# Mutating a nanobody against a YdhG-like domain-containing protein

The target was a YdhG-like domain-containing protein from an unclassified Marinomonas: MQALTSSLMLQDYLEKLPIHVKDDFEEIVSLMSLIAPDATLSLKSGMPLFEIDHEGLFGLAARSGYLSLYIPDSELLSHFEERLQPAQMGSDCFHFENLDKMNLNVIAELLSRVKSDLVHKIQHKKIDLH

The starting nanobody, numbered sequentially along its chain, was: EVQLQESGGGLVQAGGSLRLSCAASGSIIRKSENGWYRQAPGKQREVVAVILIRGRTLYVDSVKGRFTISRDNAKNTVYLQMNSLKPEDTAVYYCNVNDLSRGFRNEWGKGTLVTVSS

All structures and binding changes described here were computed predictions for each variant, not measurements.

Step 1. The binder's Gly35 in CDR1 was mutated to Glu, and Asn106 in CDR3 to Gly. Gly35 had grazed target Leu34, while Asn106 had hydrogen-bonded to target Ser33 and rested against Pro37. What the pair did was greatly reduce predicted binding. The variant could not be placed reliably, so crowding by the glutamate and loss of the asparagine's contacts both remained possible causes.

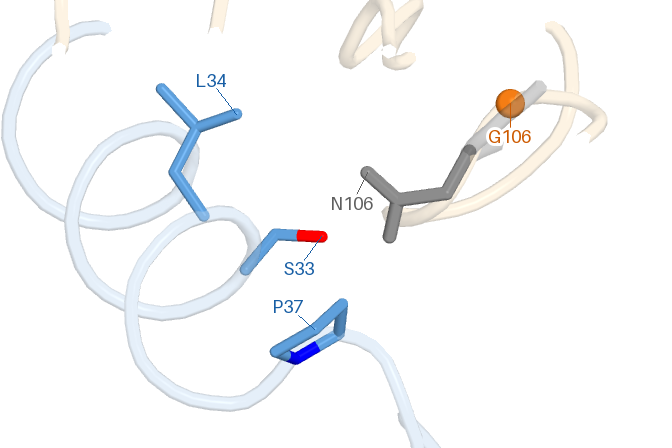
Asn106 to Gly, overlaid on the earlier pose near target Ser33, Leu34 and Pro37, with the old side chain gray, the new residue orange and target residues blue. The close-ups each come from a single predicted structure, whose polar contacts are dashed; the text counts only contacts that most of the models share.

Step 2. Asn98 in CDR3, which had hydrogen-bonded to target Ser30 and Ser33 and touched Leu34, was mutated to Leu. The swap left a much stronger predicted binder, which became the running best. Leu98 lay against the same target residues without hydrogen bonds, suggesting that this helical surface suited a nonpolar cover better than an amide, which is costly to remove from water.

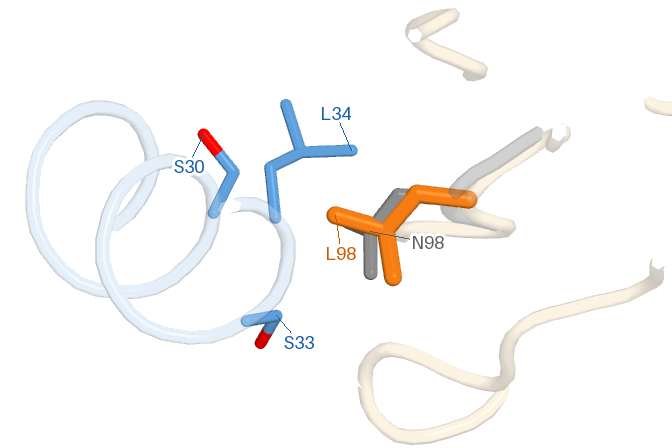
Asn98 to Leu beside target Ser30, Ser33 and Leu34.

Step 3. Arg30 to Ser in CDR1 was combined with Ile53 to Leu in CDR2. Neither original residue had touched the target consistently. The nanobody ended up a far weaker predicted binder, and both mutations were dropped. The replacements made no steady contacts either, but binder Lys31 lost its salt bridge to target Glu26, hinting at an indirect effect on loop shape.

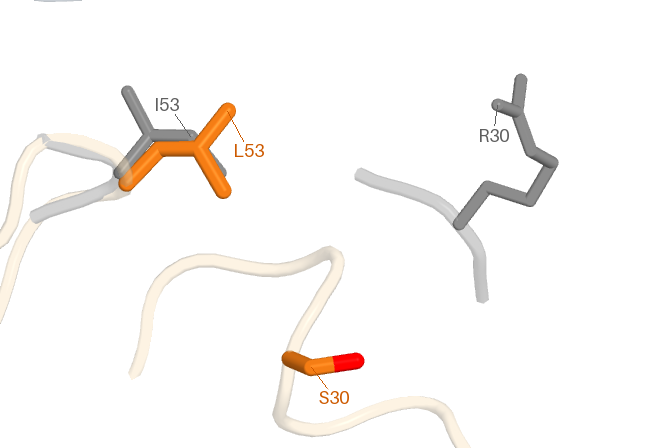
Arg30 to Ser and Ile53 to Leu, with no target residue near enough to draw.

Step 4. Asn34 in CDR1, at the fringe of target Leu34, was mutated to Thr, and binder Asn106, resting on target Pro37, to Gln. The mutant was classed as strongly affinity-reducing in the prediction and discarded. Gln106 added a hydrogen bond to the backbone of target Ser33, while binder Arg56 and Leu100 lost their packing against target Glu27 and Ser30, respectively. These small shifts did not explain so large a decline.

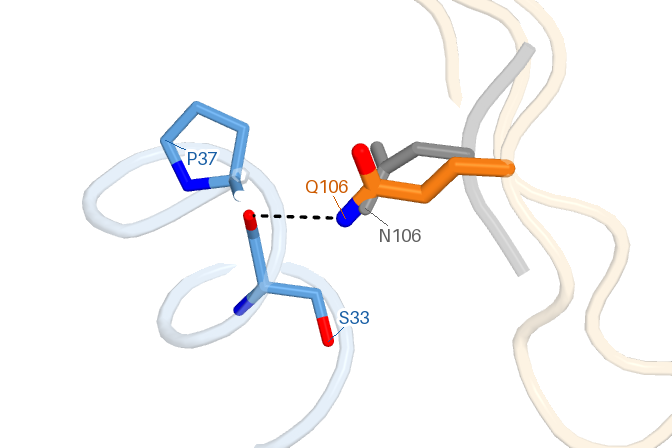
Asn106 to Gln beside target Ser33 and Pro37.

Step 5. Binder Ile53, still without a steady partner, was mutated to Leu, and Leu100 in CDR3, lying against target Ser30, to Val. Essentially no effect on affinity was expected, and the running best stood. Val100 met target Glu26 instead, which Leu53 also brushed. This pointed to Arg30 to Ser as the likelier problem in step 3, although valine might have masked a cost here.

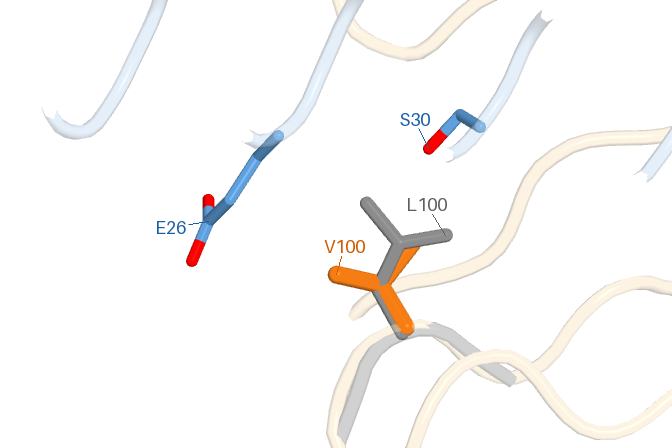
Leu100 to Val beside target Glu26 and Ser30.

Step 6. Binder Asn34 was mutated to Ser and Leu100 to Ala; the first had skimmed target Leu34 and the second had leaned on Ser30. The pair rendered the nanobody less potent in predicted binding and was set aside. Ala100 had no steady contact, and binder Lys31 lost its salt bridge. Alanine may have been too short to reach the helix, though its effect was not isolated.

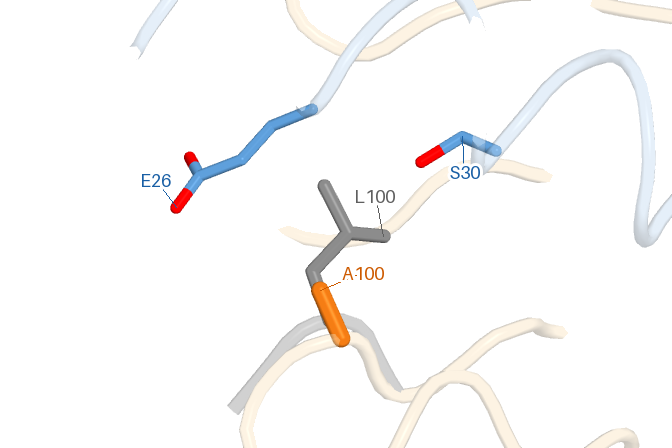
Leu100 to Ala beside target Glu26 and Ser30.

Step 7. Glu33 in CDR1, a hydrogen-bond partner of target Ser30, was mutated to Asn. What this did was lower predicted binding, so the glutamate stayed. Asn33 preserved the hydrogen bond, but binder Lys31 lost its bridge to target Glu26 and binder Leu100 slipped off target Ser30. The cost probably arose among these neighbours.

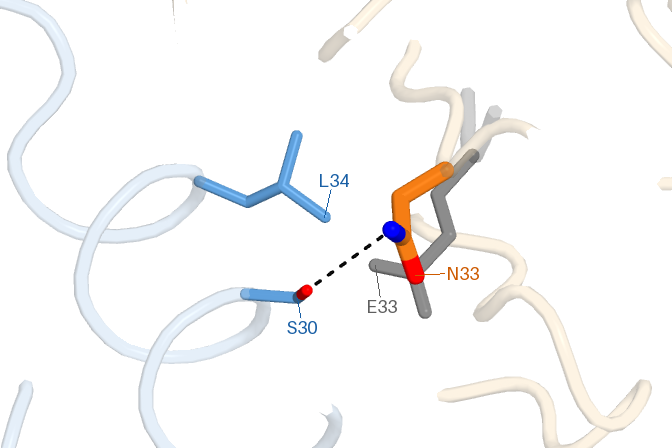
Glu33 to Asn beside target Ser30 and Leu34.

Step 8. Arg56 in CDR2 was mutated to Ser. It had formed salt bridges with target Glu27 and Asp100 and lain along Glu27 and Leu104. Swapping in serine left a weaker predicted binder, which was not kept. Ser56 only just reached target Leu104, suggesting that this acidic patch rewarded arginine's combination of length and positive charge.

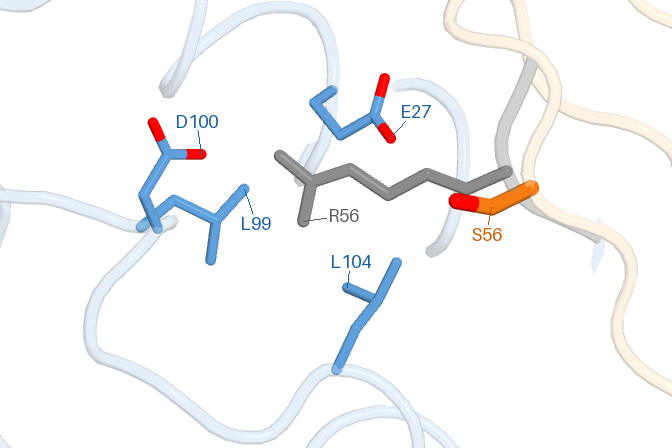
Arg56 to Ser beside target Glu27, Leu99, Asp100 and Leu104.

Step 9. Ser101 in CDR3, which had no lasting target contact, was mutated to Lys. The binder ended up much weaker in the prediction, and serine was retained. Lys101 found no partner either, while packing against target Ser30 passed from binder Leu100 to Glu33. The contacts offered no clear explanation.

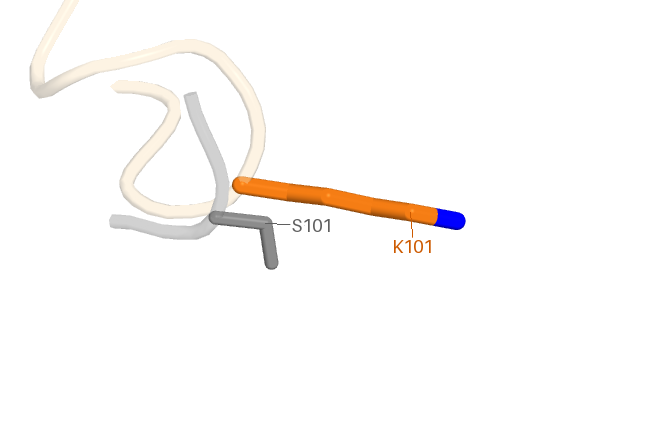
Ser101 to Lys, with no target residue near enough to draw.

Step 10. Leu58 in CDR2 was mutated to Gly and binder Asn106 to Asp. The leucine had nestled against target Leu31, Leu104 and Asn105, and the asparagine against Pro37. The mutant was classed as sharply reducing computed affinity and was rejected. No dependable binding arrangement emerged. Removing a hydrophobic anchor was a plausible cause, but the new negative charge could also have contributed.

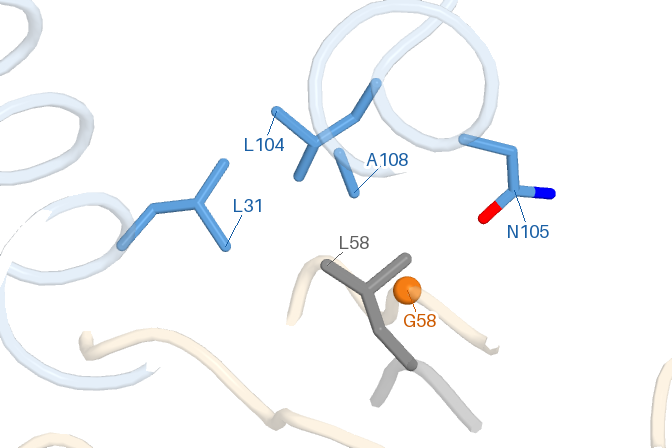
Leu58 to Gly with target Leu31, Leu104, Asn105 and Ala108.

Step 11. The same binder residues, with the same initial contacts, were changed differently: Leu58 to Trp and Asn106 to Gln. The predicted effect on affinity was beneficial, and this became the running best. Trp58 lay against target Ile35, Ala108 and Ser112, while Gln106 stayed on target Pro37 and hydrogen-bonded to the Ser33 backbone. The broad indole ring may have covered the helical surface better, but neither mutation was tested alone.

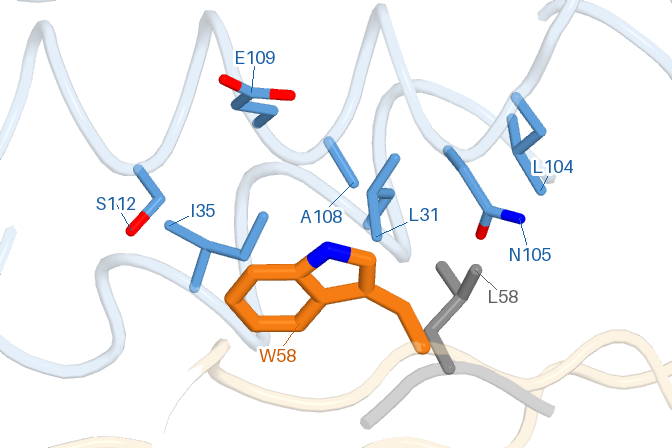
Leu58 to Trp among target residues including Leu31, Ile35, Ala108 and Ser112.

Step 12. Binder Leu98, which covered target Ser30, Ser33 and Leu34, was mutated to His. This rendered the nanobody far less potent in modelled binding, so leucine stayed. His98 touched only Ser33, forming a hydrogen bond, and binder Lys31, Trp58 and Phe104 also lost interactions. As in step 2, a polar bond seemed a poor substitute for nonpolar packing here.

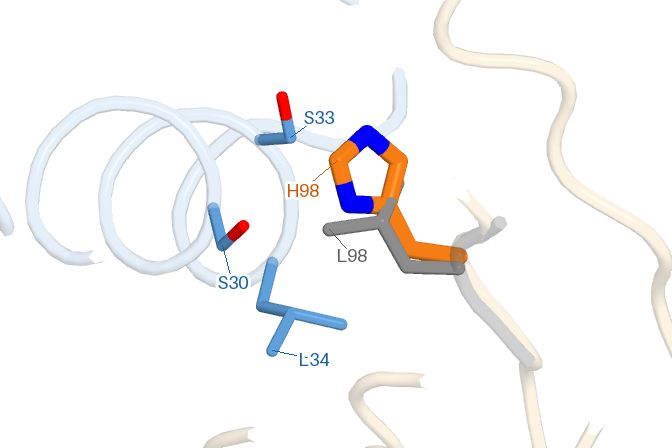
Leu98 to His beside target Ser30, Ser33 and Leu34.

Step 13. Binder Glu33, hydrogen-bonded to target Ser30, was mutated to Ala, and binder Leu100, now only brushing target Glu26 and Ser30, to Val. The nanobody ended up a stronger predicted binder and became the running best. Ala33 gave up the hydrogen bond, and Val100 settled against target Glu26. Binder Ile53 now met target Glu26 and Glu27, making a backbone hydrogen bond to the latter, although binder Arg56 lost Glu27. The smaller residues may have let CDR2 settle closer, but their contributions were not separated.

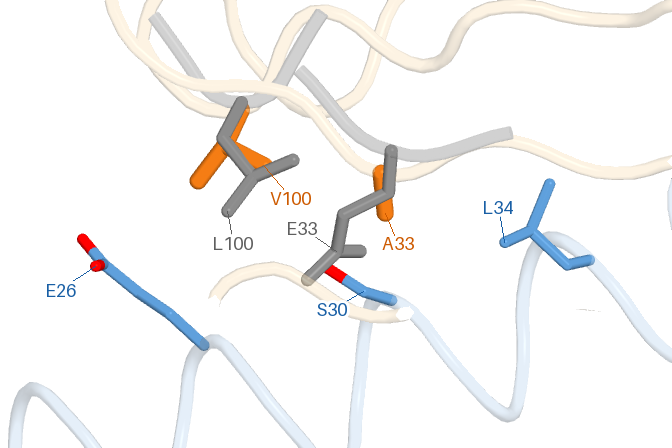
Glu33 to Ala and Leu100 to Val beside target Glu26, Ser30 and Leu34.

Step 14. Binder Ala33 and Arg56 were both mutated to Met. The alanine had grazed target Ser30 and Leu34; the arginine had touched Leu99 and Leu104 and formed a salt bridge with Asp100. What the methionines did was weaken predicted binding, and neither was kept. Met33 pressed on target Ser30, while Met56 retained only Leu104. Lost charge at position 56, added bulk at 33, or both could have been responsible.

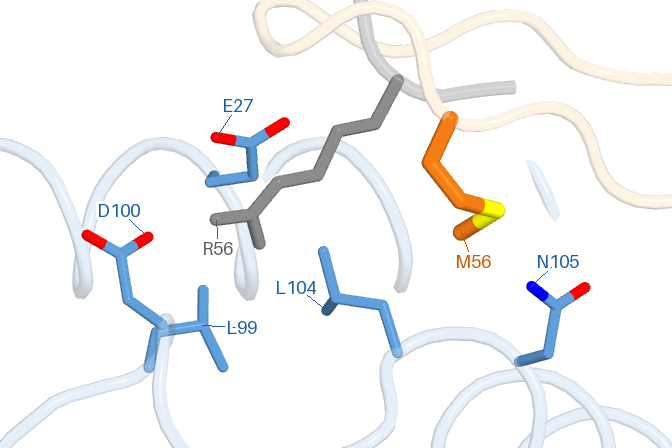
Arg56 to Met near target Glu27, Leu99, Asp100, Leu104 and Asn105.

Step 15. From those same starting contacts, binder Ala33 was mutated to Tyr and Arg56 to Val. The swap left a weaker predicted binder, which was discarded. Tyr33 lay against target Glu27 and Ser30, and Val56 reached only Leu104. As in step 14, binder Leu52 and Ile53 lost contacts, consistent with a large residue at 33 displacing CDR2, though the Asp100 salt bridge had also gone.

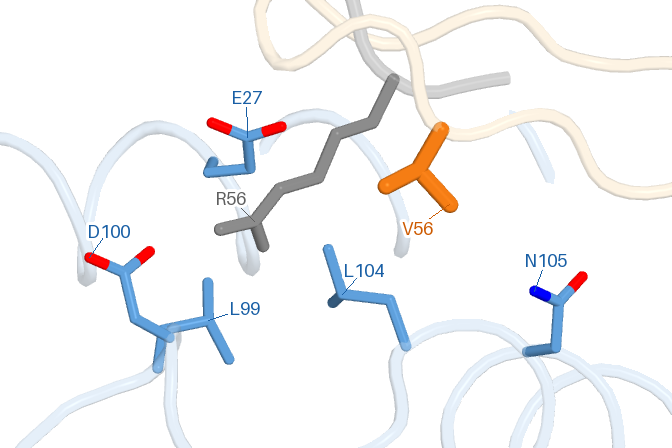
Arg56 to Val near target Glu27, Leu99, Asp100, Leu104 and Asn105.

Step 16. In CDR2, Ile53 was mutated to Phe and Arg54 to Val. The isoleucine had touched target Glu26 and Glu27, and the arginine had formed salt bridges with Asp24 and Glu27. No appreciable effect on affinity was predicted, and the running best stood. Those bridges and the isoleucine's packing disappeared, but both positions kept backbone hydrogen bonds to Glu27. New salt bridges from binder Lys31 to target Asp23 and binder Arg56 to target Glu27 may have compensated.

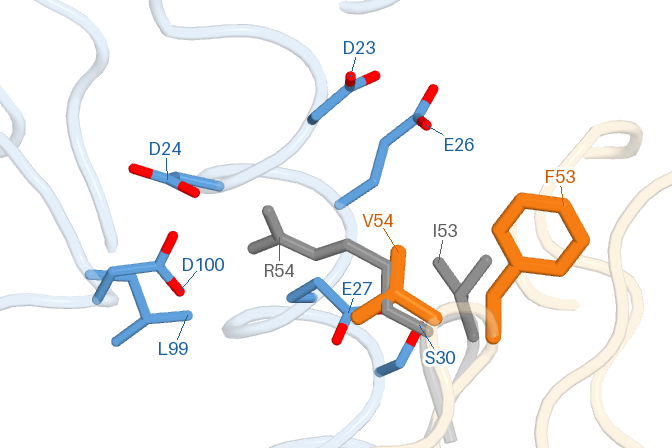
Ile53 to Phe and Arg54 to Val near target residues including Asp23, Asp24, Glu26 and Glu27.

Step 17. Binder Asn34, lightly touching target Leu34, was mutated to Thr, and Phe104 in CDR3, seated against target Leu14, Glu26, Val29 and Ser30, to Leu. The pair rendered predicted binding neither notably stronger nor weaker and was not adopted. The new leucine met target Leu10, Leu14, Val29 and Leu41, apparently an adequate hydrophobic substitute. Binder Lys31 lost its salt bridge without a net penalty, suggesting that it was not indispensable.

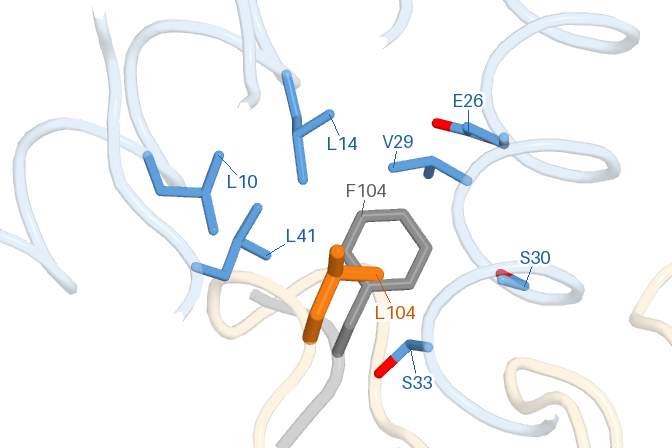
Phe104 to Leu among target residues including Leu10, Leu14, Val29 and Leu41.

The best design overall came from step 13 and carried Glu33 to Ala, Leu58 to Trp, Asn98 to Leu, Leu100 to Val and Asn106 to Gln. Its interface was confidently modelled, and it was predicted to bind far better than the starting nanobody.

Its sequence was: EVQLQESGGGLVQAGGSLRLSCAASGSIIRKSANGWYRQAPGKQREVVAVILIRGRTWYVDSVKGRFTISRDNAKNTVYLQMNSLKPEDTAVYYCNVLDVSRGFRQEWGKGTLVTVSS

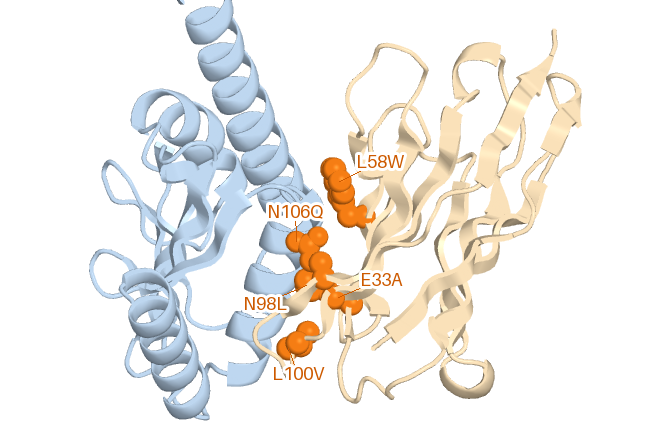
The final complex, with the target pale blue, the binder pale orange and side chains that differ from the start as orange spheres.

The predictions favored nonpolar cover over the target's helices, most clearly binder Leu98 against target Ser30, Ser33 and Leu34. They also favored binder Trp58, over target Ala108 and Ser112, paired with binder Gln106 at target Pro37, and a small Ala33 paired with Val100 in the binder. Binder position 104 accepted Phe or Leu near target Leu14 and Val29. Position 56 did best with a long, positive arginine reaching target Asp100, whereas the charge of binder Arg54 appeared replaceable.

The binder changes most clearly disfavored were polar residues at 98, Ser at 56, Asn at 33 and Lys at 101. Paired mutations also cast doubt on bulky Met or Tyr at 33, Glu at 35, Gly at 58 or 106, Asp at 106, Ala at 100 and the loss of Arg30. Even positions that did not touch the target were not always free to change.